# Designing a minibinder against a bS18 acetyltransferase

Our target is the [ribosomal protein bS18]-alanine N-acetyltransferase from Zetaproteobacteria.

Target sequence: MGLNYRSGTIDDIEHVFRLSRLVLDEAWSKNVMLQSLQVGYDLYVCYQETMLAGYVLSQDILLETQIMQVCVHQDVRGMGVGKTLMLMLMQDKQDADELMLEVRSSNALAQGFYAHLGFKQAGVRPNYYSKTKTKPREDAVVMVYSPA

Starting binder: MNPYLKEEYELRQIAKELEKQLAEELAKGNAKSAKTKSLIAQLAIVKDEQLYVKDQFKAFLRNGGGSKDSESQ

Co-folded model of the target and the binder:
């Protein structure tokens, strides 16, 4: 089961883009993902041999870290890939004041996943997510983690 | 380049320079000087601007803007 975890670079973007289109309803364009890394977003990746198994994309604003995307390939779900990637990010950002993310109010599985990692609900943003082809307009739950 | 990401980058460079100057003043023992207080105030303003631009970028992404490959801005 060779799962290899490391920081990601621009060289990973083709794999990241392809996985994002498999997993996310509204994946970013490849150019926007590339530009985000060019301006200093952080990428964390997990590969199983040559297959990208998962990734996390984040951005720092001073001592606050926004987690922008968390994706895990369906073929490796349940193997701890998402948890390990999040723990890598959380260790890398241990000097931050706060880590934060938004998640759809209907996405109880993701909310439970983040709660298990120690994130707590901090608020709700009404009608934050626009209607997509597969999902209605929806509130976001804001979840935060405060490192020591 | 996406205009929100470009502005995020520019604000990040300003913040890094202010943080560097603040760290230098603190290393000199100037924690209560007027210069140190001014640097702290400037960082708070830049942080507010960074958060505002990030929210604009997220709104752009939520409205499907990030799924297009056209970067005409």
């Amino acid at each position: 089961m060779g799962l290899n975890y490391r920081s990601g670079t621009i060289d990973d973007i083709e794999h990241v883009f392809r996985l994002s289109r498999l997993v996310l309803d509204e994946a970013w364009s490849k150019n926007v993902m590339l530009q985000s890394l060019q301006v200093g977003y952080d990428l964390y990746v997990c590969y199983q041999e040559t297959m990208l198994a998962g990734y996390v994309l984040s951005q720092d604003i001073l001592l606050e870290t926004q987690i922008m995307q968390v994706c895990v390939h369906q073929d490796v779900r349940g193997m701890g890939v998402g948890k390990t990637l999040m723990l890598m990010l959380m260790q890398d950002k241990q000097d931050a004041d706060e880590l934060m993310l938004e998640v759809r109010s209907s996405n109880a599985l993701a909310q439970g996943f983040y709660a298990h990692l120690g994130f707590k609900q901090a608020g709700v943003r009404p009608n934050y997510y626009s209607k997509t082809k597969t999902k209605p307009r929806e509130d976001a739950v804001v979840m935060v983690y405060s490192p020591a | 380049m996406n205009p929100y990401l470009k502005e995020e980058y520019e604000l990040r460079q300003i913040a890094k320079e202010l943080e560097k100057q603040l760290a230098e003043e603190l290393a000199k023992g100037n924690a209560k000087s007027a210069k140190t207080k001014s640097l702290i105030a400037q960082l708070a303003i830049v942080k507010d601007e960074q958060l505002y631009v990030k929210d604009q970028f997220k709104a752009f992404l939520r409205n499907g803007g990030g799924s297009k490959d056209s970067e005409s801005q």

Every structure and outcome here is a computed view of the interface, with nothing measured at the bench.

1. We take the starting binder as our reference, meaning the best design so far, and begin with Leu5→Phe. This leucine, in the binder's first helix, nestles among the target's Gln35, Ser36, Val39 and Tyr41. As for binding, the mutant is predicted to hold the target far more loosely, so we keep leucine. The mutant cannot be placed reliably on the target. Both side chains are hydrophobic, which suggests that the larger, rigid ring is a poor fit.

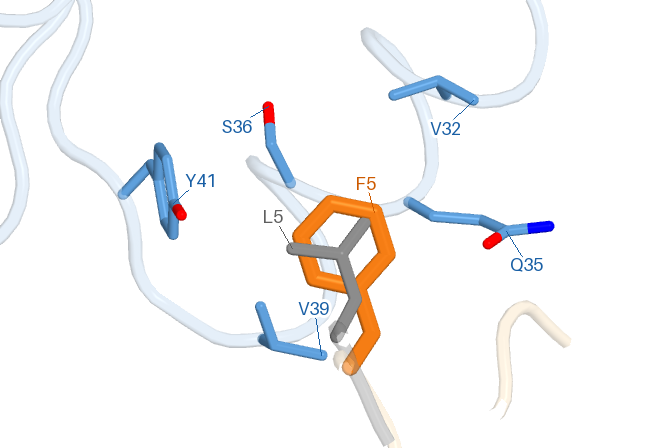
Leu5→Phe, with the old side chain gray, the new one orange, and target residues including Gln35, Ser36, Val39 and Tyr41 blue. The close-ups each come from a single predicted structure, whose polar contacts are dashed; the text follows the consensus of the predictions, so the two can differ.

2. Next is Leu61→Lys + Asn63→Asp, in the second helix. The leucine rests against target Trp28, and the asparagine hydrogen-bonds to target Ser130. Should we make both substitutions, recognition is expected to deteriorate sharply, so the reference stands. No dependable bound structure emerges. Trading a hydrophobic contact for a charge may be costly, and aspartate lacks asparagine's side-chain hydrogen-bond donor, but we cannot separate the two effects.

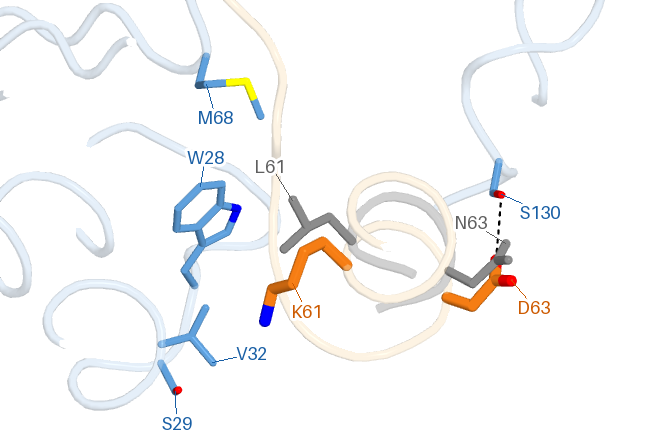
Leu61→Lys + Asn63→Asp, with target residues including Trp28 and Ser130.

3. Now consider Glu8→Tyr, in the first helix. The glutamate lies against target Tyr41 and hydrogen-bonds to both it and target Gln59. We flag this mutant as probably far looser than the reference, going by the prediction, and leave it behind. Its position on the target is uncertain. Plausibly, a bulky ring cannot put its polar tip where the slimmer, flexible glutamate does.

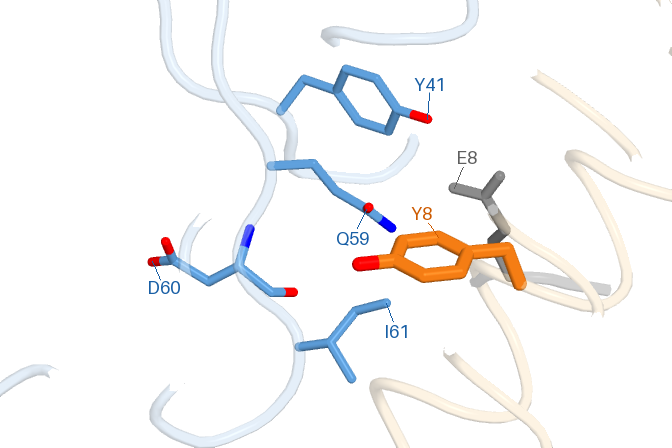
Glu8→Tyr laid onto the earlier design's pose, with target Tyr41, Gln59, Asp60 and Ile61.

4. Arg62→Val changes a second-helix residue that leans on target Tyr128 and Tyr129, hydrogen-bonding to the backbone and side chain of the former. We try it, and modelled binding drops, so arginine stays. Valine still touches both tyrosines but makes neither hydrogen bond, a likely reason for the decline. Elsewhere, binder Arg12 gains a bond to the backbone of target Val39, while binder Gly66 loses one to target Ser29.

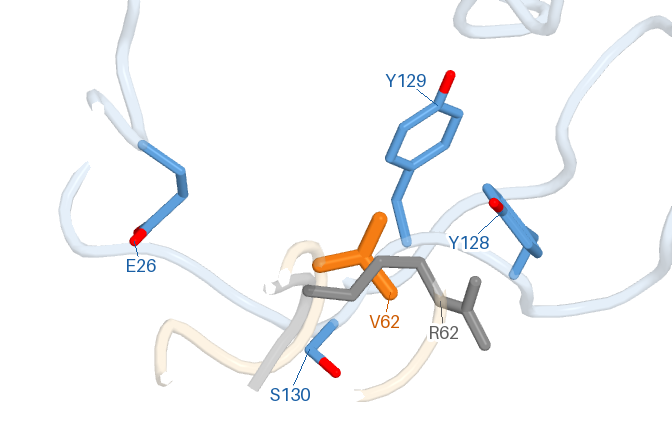
Arg62→Val, with target Glu26, Tyr128, Tyr129 and Ser130.

5. Lys68→Ser takes us to the binder's C-terminal loop, where the lysine only grazes target Ser29. On this substitution, the prediction is binding much like that of the reference, which we retain. Serine makes the same glancing contact, so neither side chain seems to contribute much.

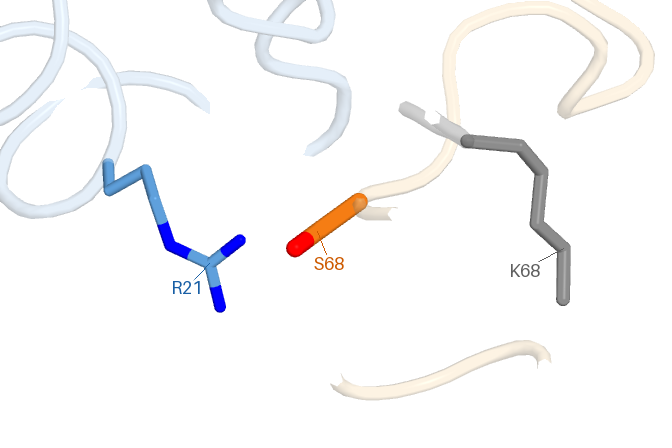
Lys68→Ser, with target Arg21.

6. Back on the second helix, we have Leu61→Phe + Arg62→His. The leucine contacts target Trp28, and the arginine engages target Tyr128 and Tyr129. If we make this pair, predicted recognition deteriorates, and we carry neither forward. Phenylalanine reaches target Trp28 and Val32, but histidine merely brushes target Glu26 and Ser130. The binder shifts: its Lys54 gains a salt bridge to target Glu102, and its Gly66 loses its bonds to target Ser29. Letting go of the tyrosines may outweigh the gains, though either substitution could be responsible.

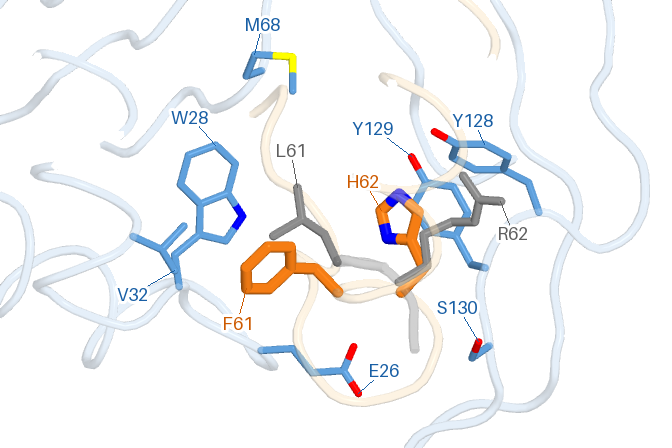
Leu61→Phe + Arg62→His, with target residues including Trp28, Val32, Tyr128 and Tyr129.

7. Arg12→His + Arg62→Trp alters one arginine on each helix. The first hydrogen-bonds to the backbone of target Gly40, and the second holds target Tyr128 and Tyr129. The prediction flags this pair as probably much looser, so the reference is unchanged. We have no trustworthy contacts to inspect. Neither ring reproduces arginine's flexible reach and array of donors, so both sites may suffer.

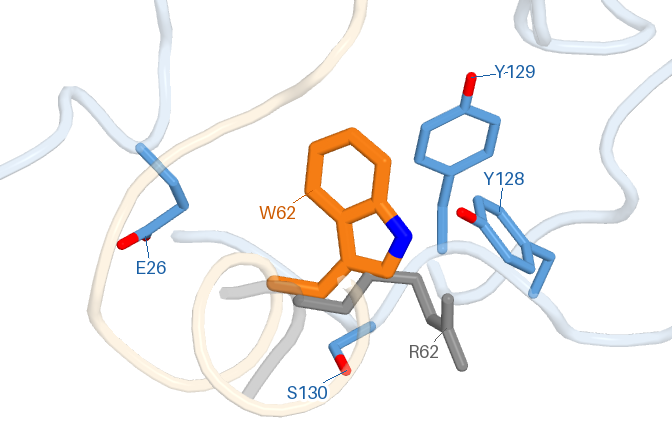
Arg62→Trp, with target Glu26, Tyr128, Tyr129 and Ser130.

8. Asn2→Tyr sits in the binder's opening loop, where the asparagine's backbone hydrogen-bonds to target Gln35. When we try it, computed binding falls steeply, and we keep asparagine. No convincing arrangement of the complex appears. The old contact does not explain this, since tyrosine has the same backbone. Perhaps the ring crowds the target, or a short polar side chain helps cap the first helix.

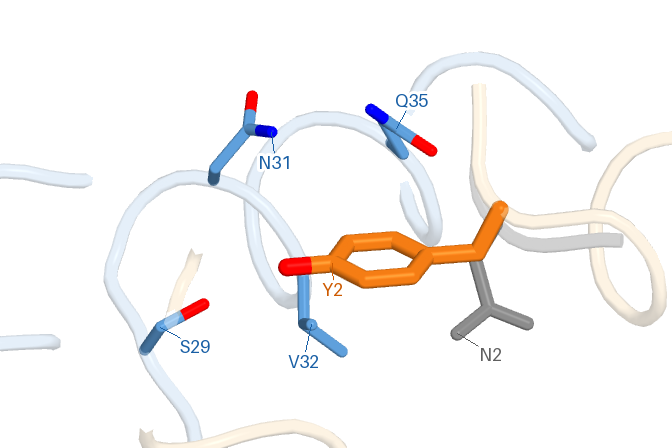
Asn2→Tyr, with target Ser29, Asn31, Val32 and Gln35.

9. With Gln50→Ile, we replace a second-helix glutamine that rests on target Ile61. Here the predicted result is looser binding, and the reference stays. Isoleucine preserves that contact, but binder Lys47 loses its salt bridge to target Glu64, and binder Glu8 no longer lies snugly against target Tyr41. A side chain branched close to the backbone may disturb how the helix sits, although the local contact offers no explanation.

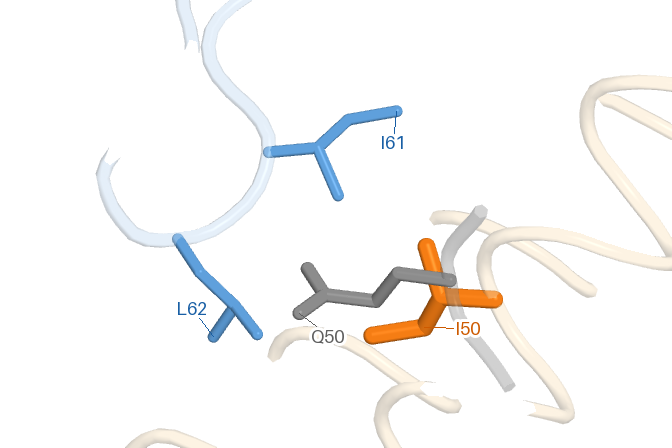
Gln50→Ile, with target Ile61 and Leu62.

10. Glu8→Gln revisits the first-helix glutamate that hydrogen-bonds to target Tyr41 and Gln59. Should this substitution be made, recognition is predicted to improve, and the mutant becomes our reference. Glutamine keeps both bonds and the close fit against the tyrosine. Further away, binder Lys58 gains a hydrogen bond to target Tyr128, and binder Asp69 meets target Asn31. The likely lesson is that a neutral amide serves these uncharged partners while costing less to withdraw from water.

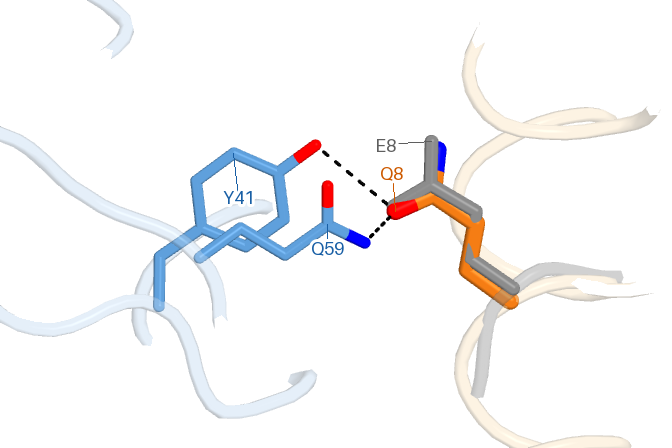
Glu8→Gln, with target Tyr41 and Gln59.

11. Next comes Tyr9→Trp + Lys58→Ser. The first-helix tyrosine touches target Val39. The second-helix lysine hydrogen-bonds to target Gln66 and Tyr128, contacts target Met68, and forms a salt bridge with target Glu102, near the target's positive Arg125. For this pair, modelled binding is about the same, so we adopt neither. Tryptophan keeps the valine contact, while serine hardly reaches the target. Binder Lys54 takes over the contacts with target Met68 and Glu102, which may compensate.

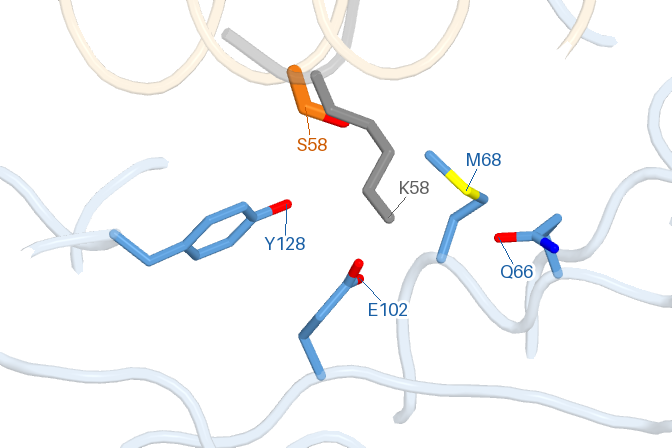
Lys58→Ser, with target Gln66, Met68, Glu102 and Tyr128.

12. Now take Glu7→Arg + Lys54→Leu. The glutamate, on the first helix, has no lasting target contact; the lysine, on the second, touches target Ile61 and hydrogen-bonds to target Gln66. We flag this mutant as probably tighter in the prediction, and both substitutions join Gln8 in the reference. Leucine fits among target Gln59, Ile61, Gln66 and Met68, while binder Arg7 finds no steady partner. Target Gln59 now bonds to binder Arg12 in place of Gln8, and binder Lys58 and Gly66 each give up a hydrogen bond. A nonpolar side chain plausibly suits this partly hydrophobic patch, but the charge reversal at position 7 could also contribute.

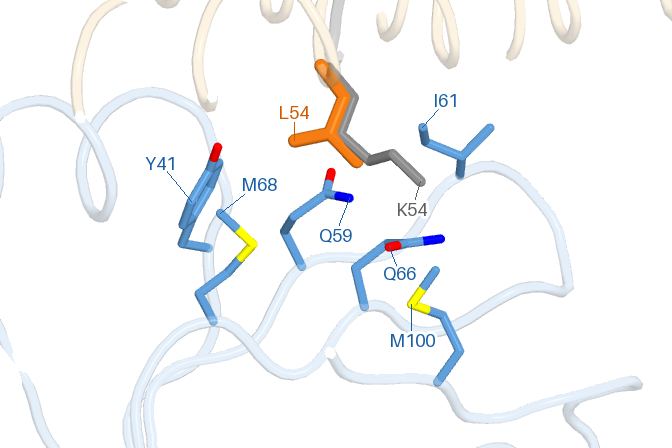
Lys54→Leu, with target residues including Gln59, Ile61, Gln66 and Met68.

13. Gln73→Lys changes the binder's C-terminal residue, which just skims target Arg104. We try it, and predicted binding holds steady, leaving the reference as it is. The lysine has no persistent contact, suggesting that this tip matters little. Binder Gly66 regains a hydrogen bond to target Ser29 without evident benefit.

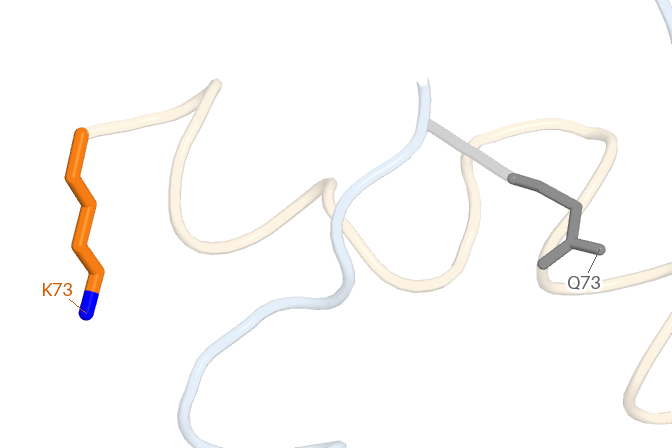
Gln73→Lys, with the old binder laid onto the new pose and no target residue near enough to draw.

14. Leu43→Val + Asn63→Tyr changes two second-helix residues. The leucine is at the edge of contact with target Leu62, and the asparagine hydrogen-bonds to target Ser130. As to affinity, the mutant is computed to match the reference, so neither substitution is kept. Valine remains peripheral, and tyrosine lies against the serine without the hydrogen bond. That bond therefore looks replaceable.

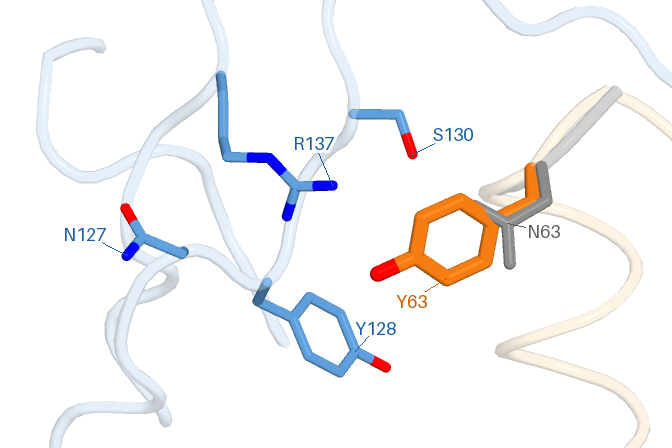
Asn63→Tyr, with target Asn127, Tyr128, Ser130 and Arg137.

15. We turn to Arg12→Tyr + Leu43→Ile. In the current reference, the arginine hydrogen-bonds to target Gln59 and the backbones of target Val39 and Asp60, and lies over target Gly40. The leucine only brushes target Leu62. Should we make these substitutions, recognition is expected to deteriorate, so we pass on them. Tyrosine finds no stable contact, isoleucine stays marginal, and the binder shifts. Losing the arginine's network is the likelier cause, though this pair does not isolate it.

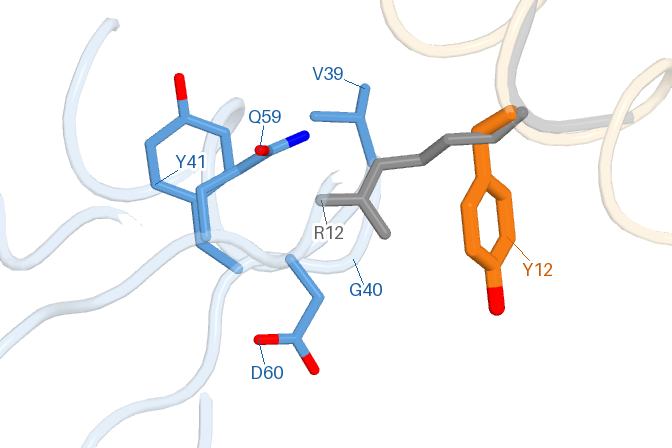
Arg12→Tyr, with target residues including Val39, Gly40, Gln59 and Asp60.

16. Lys47→Ile replaces a second-helix lysine that contacts target Leu62 and forms a salt bridge with target Glu64. The prediction marks it as probably indistinguishable from the reference, and lysine stays. Isoleucine keeps the leucine contact and gives up the glutamate. The bridge may be worth little overall, as is common when water competes for both charges.

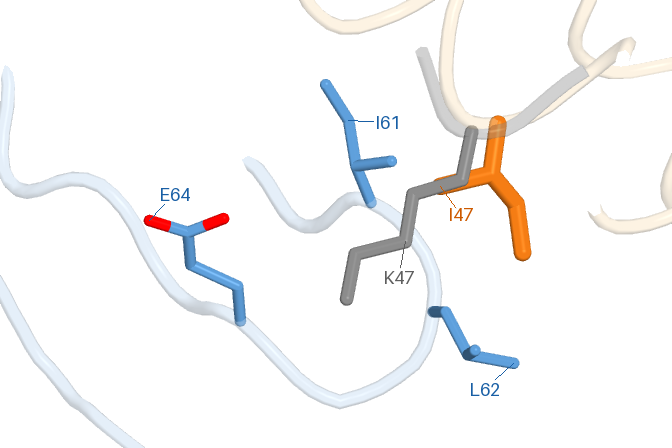
Lys47→Ile, with target Ile61, Leu62 and Glu64.

17. In Gln8→Ala + Lys68→Phe, we replace the glutamine that touches and hydrogen-bonds to target Tyr41, along with a loop lysine that now has no regular partner. On trying the pair, we see modelled binding drop, and keep the reference. Neither new residue holds a contact. The binder moves, losing hydrogen bonds from its Arg12 to target Gln59 and its Asn63 to target Ser130. Alanine is presumably too short to engage the tyrosine, but the phenylalanine may share the blame.

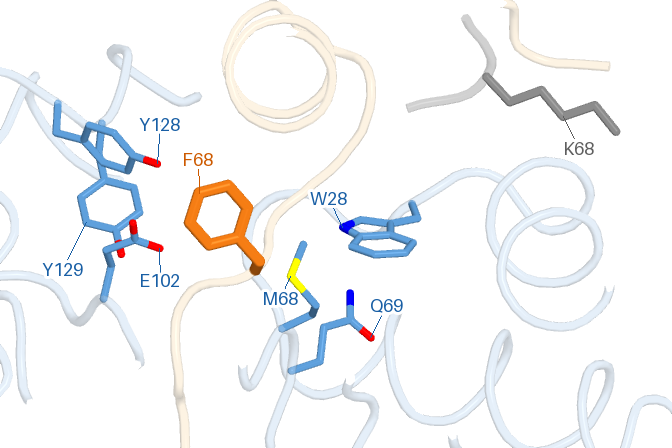
Lys68→Phe, with the old binder laid onto the new pose and target residues including Trp28, Met68, Tyr128 and Tyr129.

18. Asn2→Asp returns to the opening loop and its backbone hydrogen bond to target Gln35. Regarding this mutant, we expect binding just like that of the reference, which stays in place. The backbone bond survives. Aspartate resembles asparagine in size and helix-capping ability, and either property could explain why it is tolerated where tyrosine is not.

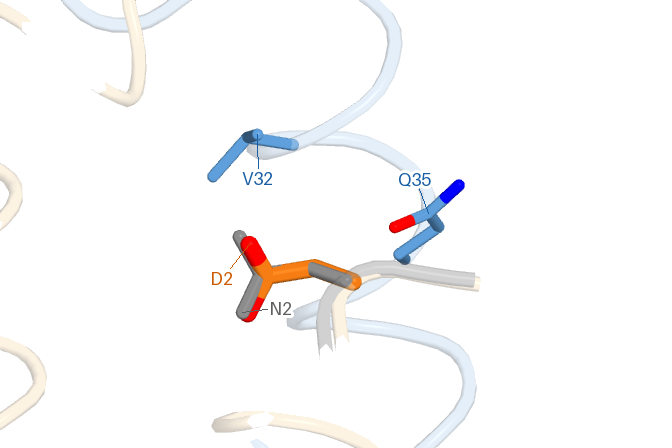
Asn2→Asp, with target Val32 and Gln35.

19. Arg12→Pro changes the first-helix arginine that engages target Val39, Gly40, Gln59 and Asp60. If we make it, predicted recognition deteriorates, so arginine remains. Proline has no sustained contact, and the binder settles differently. Its Gln8 regains a bond to target Gln59, but its Leu54 loses touch with that residue and its Lys47 parts from target Glu64. The missing arginine bonds probably matter, and proline may also distort the helix.

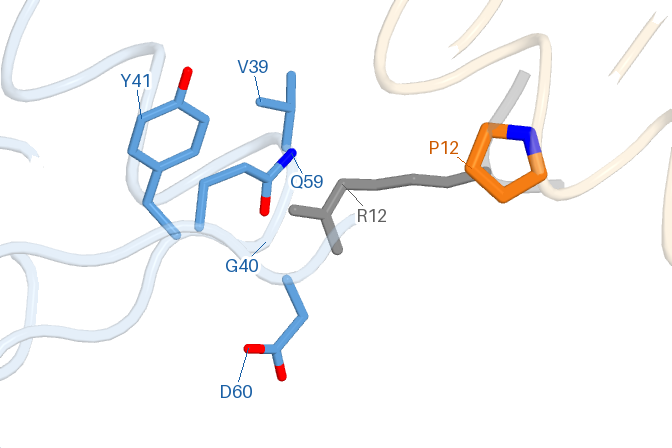
Arg12→Pro, with target residues including Val39, Gly40, Gln59 and Asp60.

Our best design overall is mutant 12, carrying Glu7→Arg + Glu8→Gln + Lys54→Leu. It is predicted to bind far better than the starting binder, with a confidently modelled interface.

Final sequence: MNPYLKRQYELRQIAKELEKQLAEELAKGNAKSAKTKSLIAQLAIVKDEQLYVLDQFKAFLRNGGGSKDSESQ

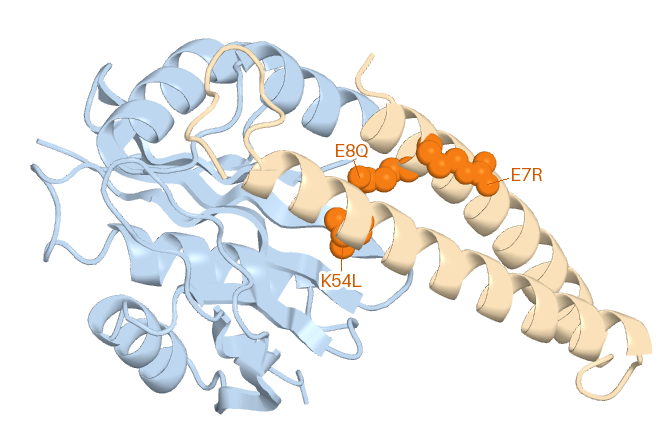
The whole final complex, with the target pale blue, the binder pale orange, and side chains that differ from the start as orange spheres.

So what does this target want? Along the binder's first helix, the predictions favor leucine at position 5, against target Val39 and Tyr41, and a neutral amide at 8 to hydrogen-bond with that tyrosine. At 12 they favor arginine, whose long side chain reaches the target's backbone. Just before the helix, position 2 suits a short polar residue.

Along the second helix, they favor leucine at 54, between target Ile61 and Met68, though we see it only together with binder Arg7. They also favor keeping glutamine at 50 and arginine at 62, the latter bonded to target Tyr128. Binder Phe57 and Leu61 supply hydrophobic cover for target Trp28, but the first is never varied and the second never alone.

The predictions argue against aromatic replacements at binder positions 2, 5 and 8, and against giving up the arginine at 12 or 62. They allow more freedom in the tail, at least for the polar substitutions tried, and at the salt bridge from binder Lys47. Binder Lys58 also looks replaceable, but we see that only in a double mutant where Lys54 is still available to meet target Glu102.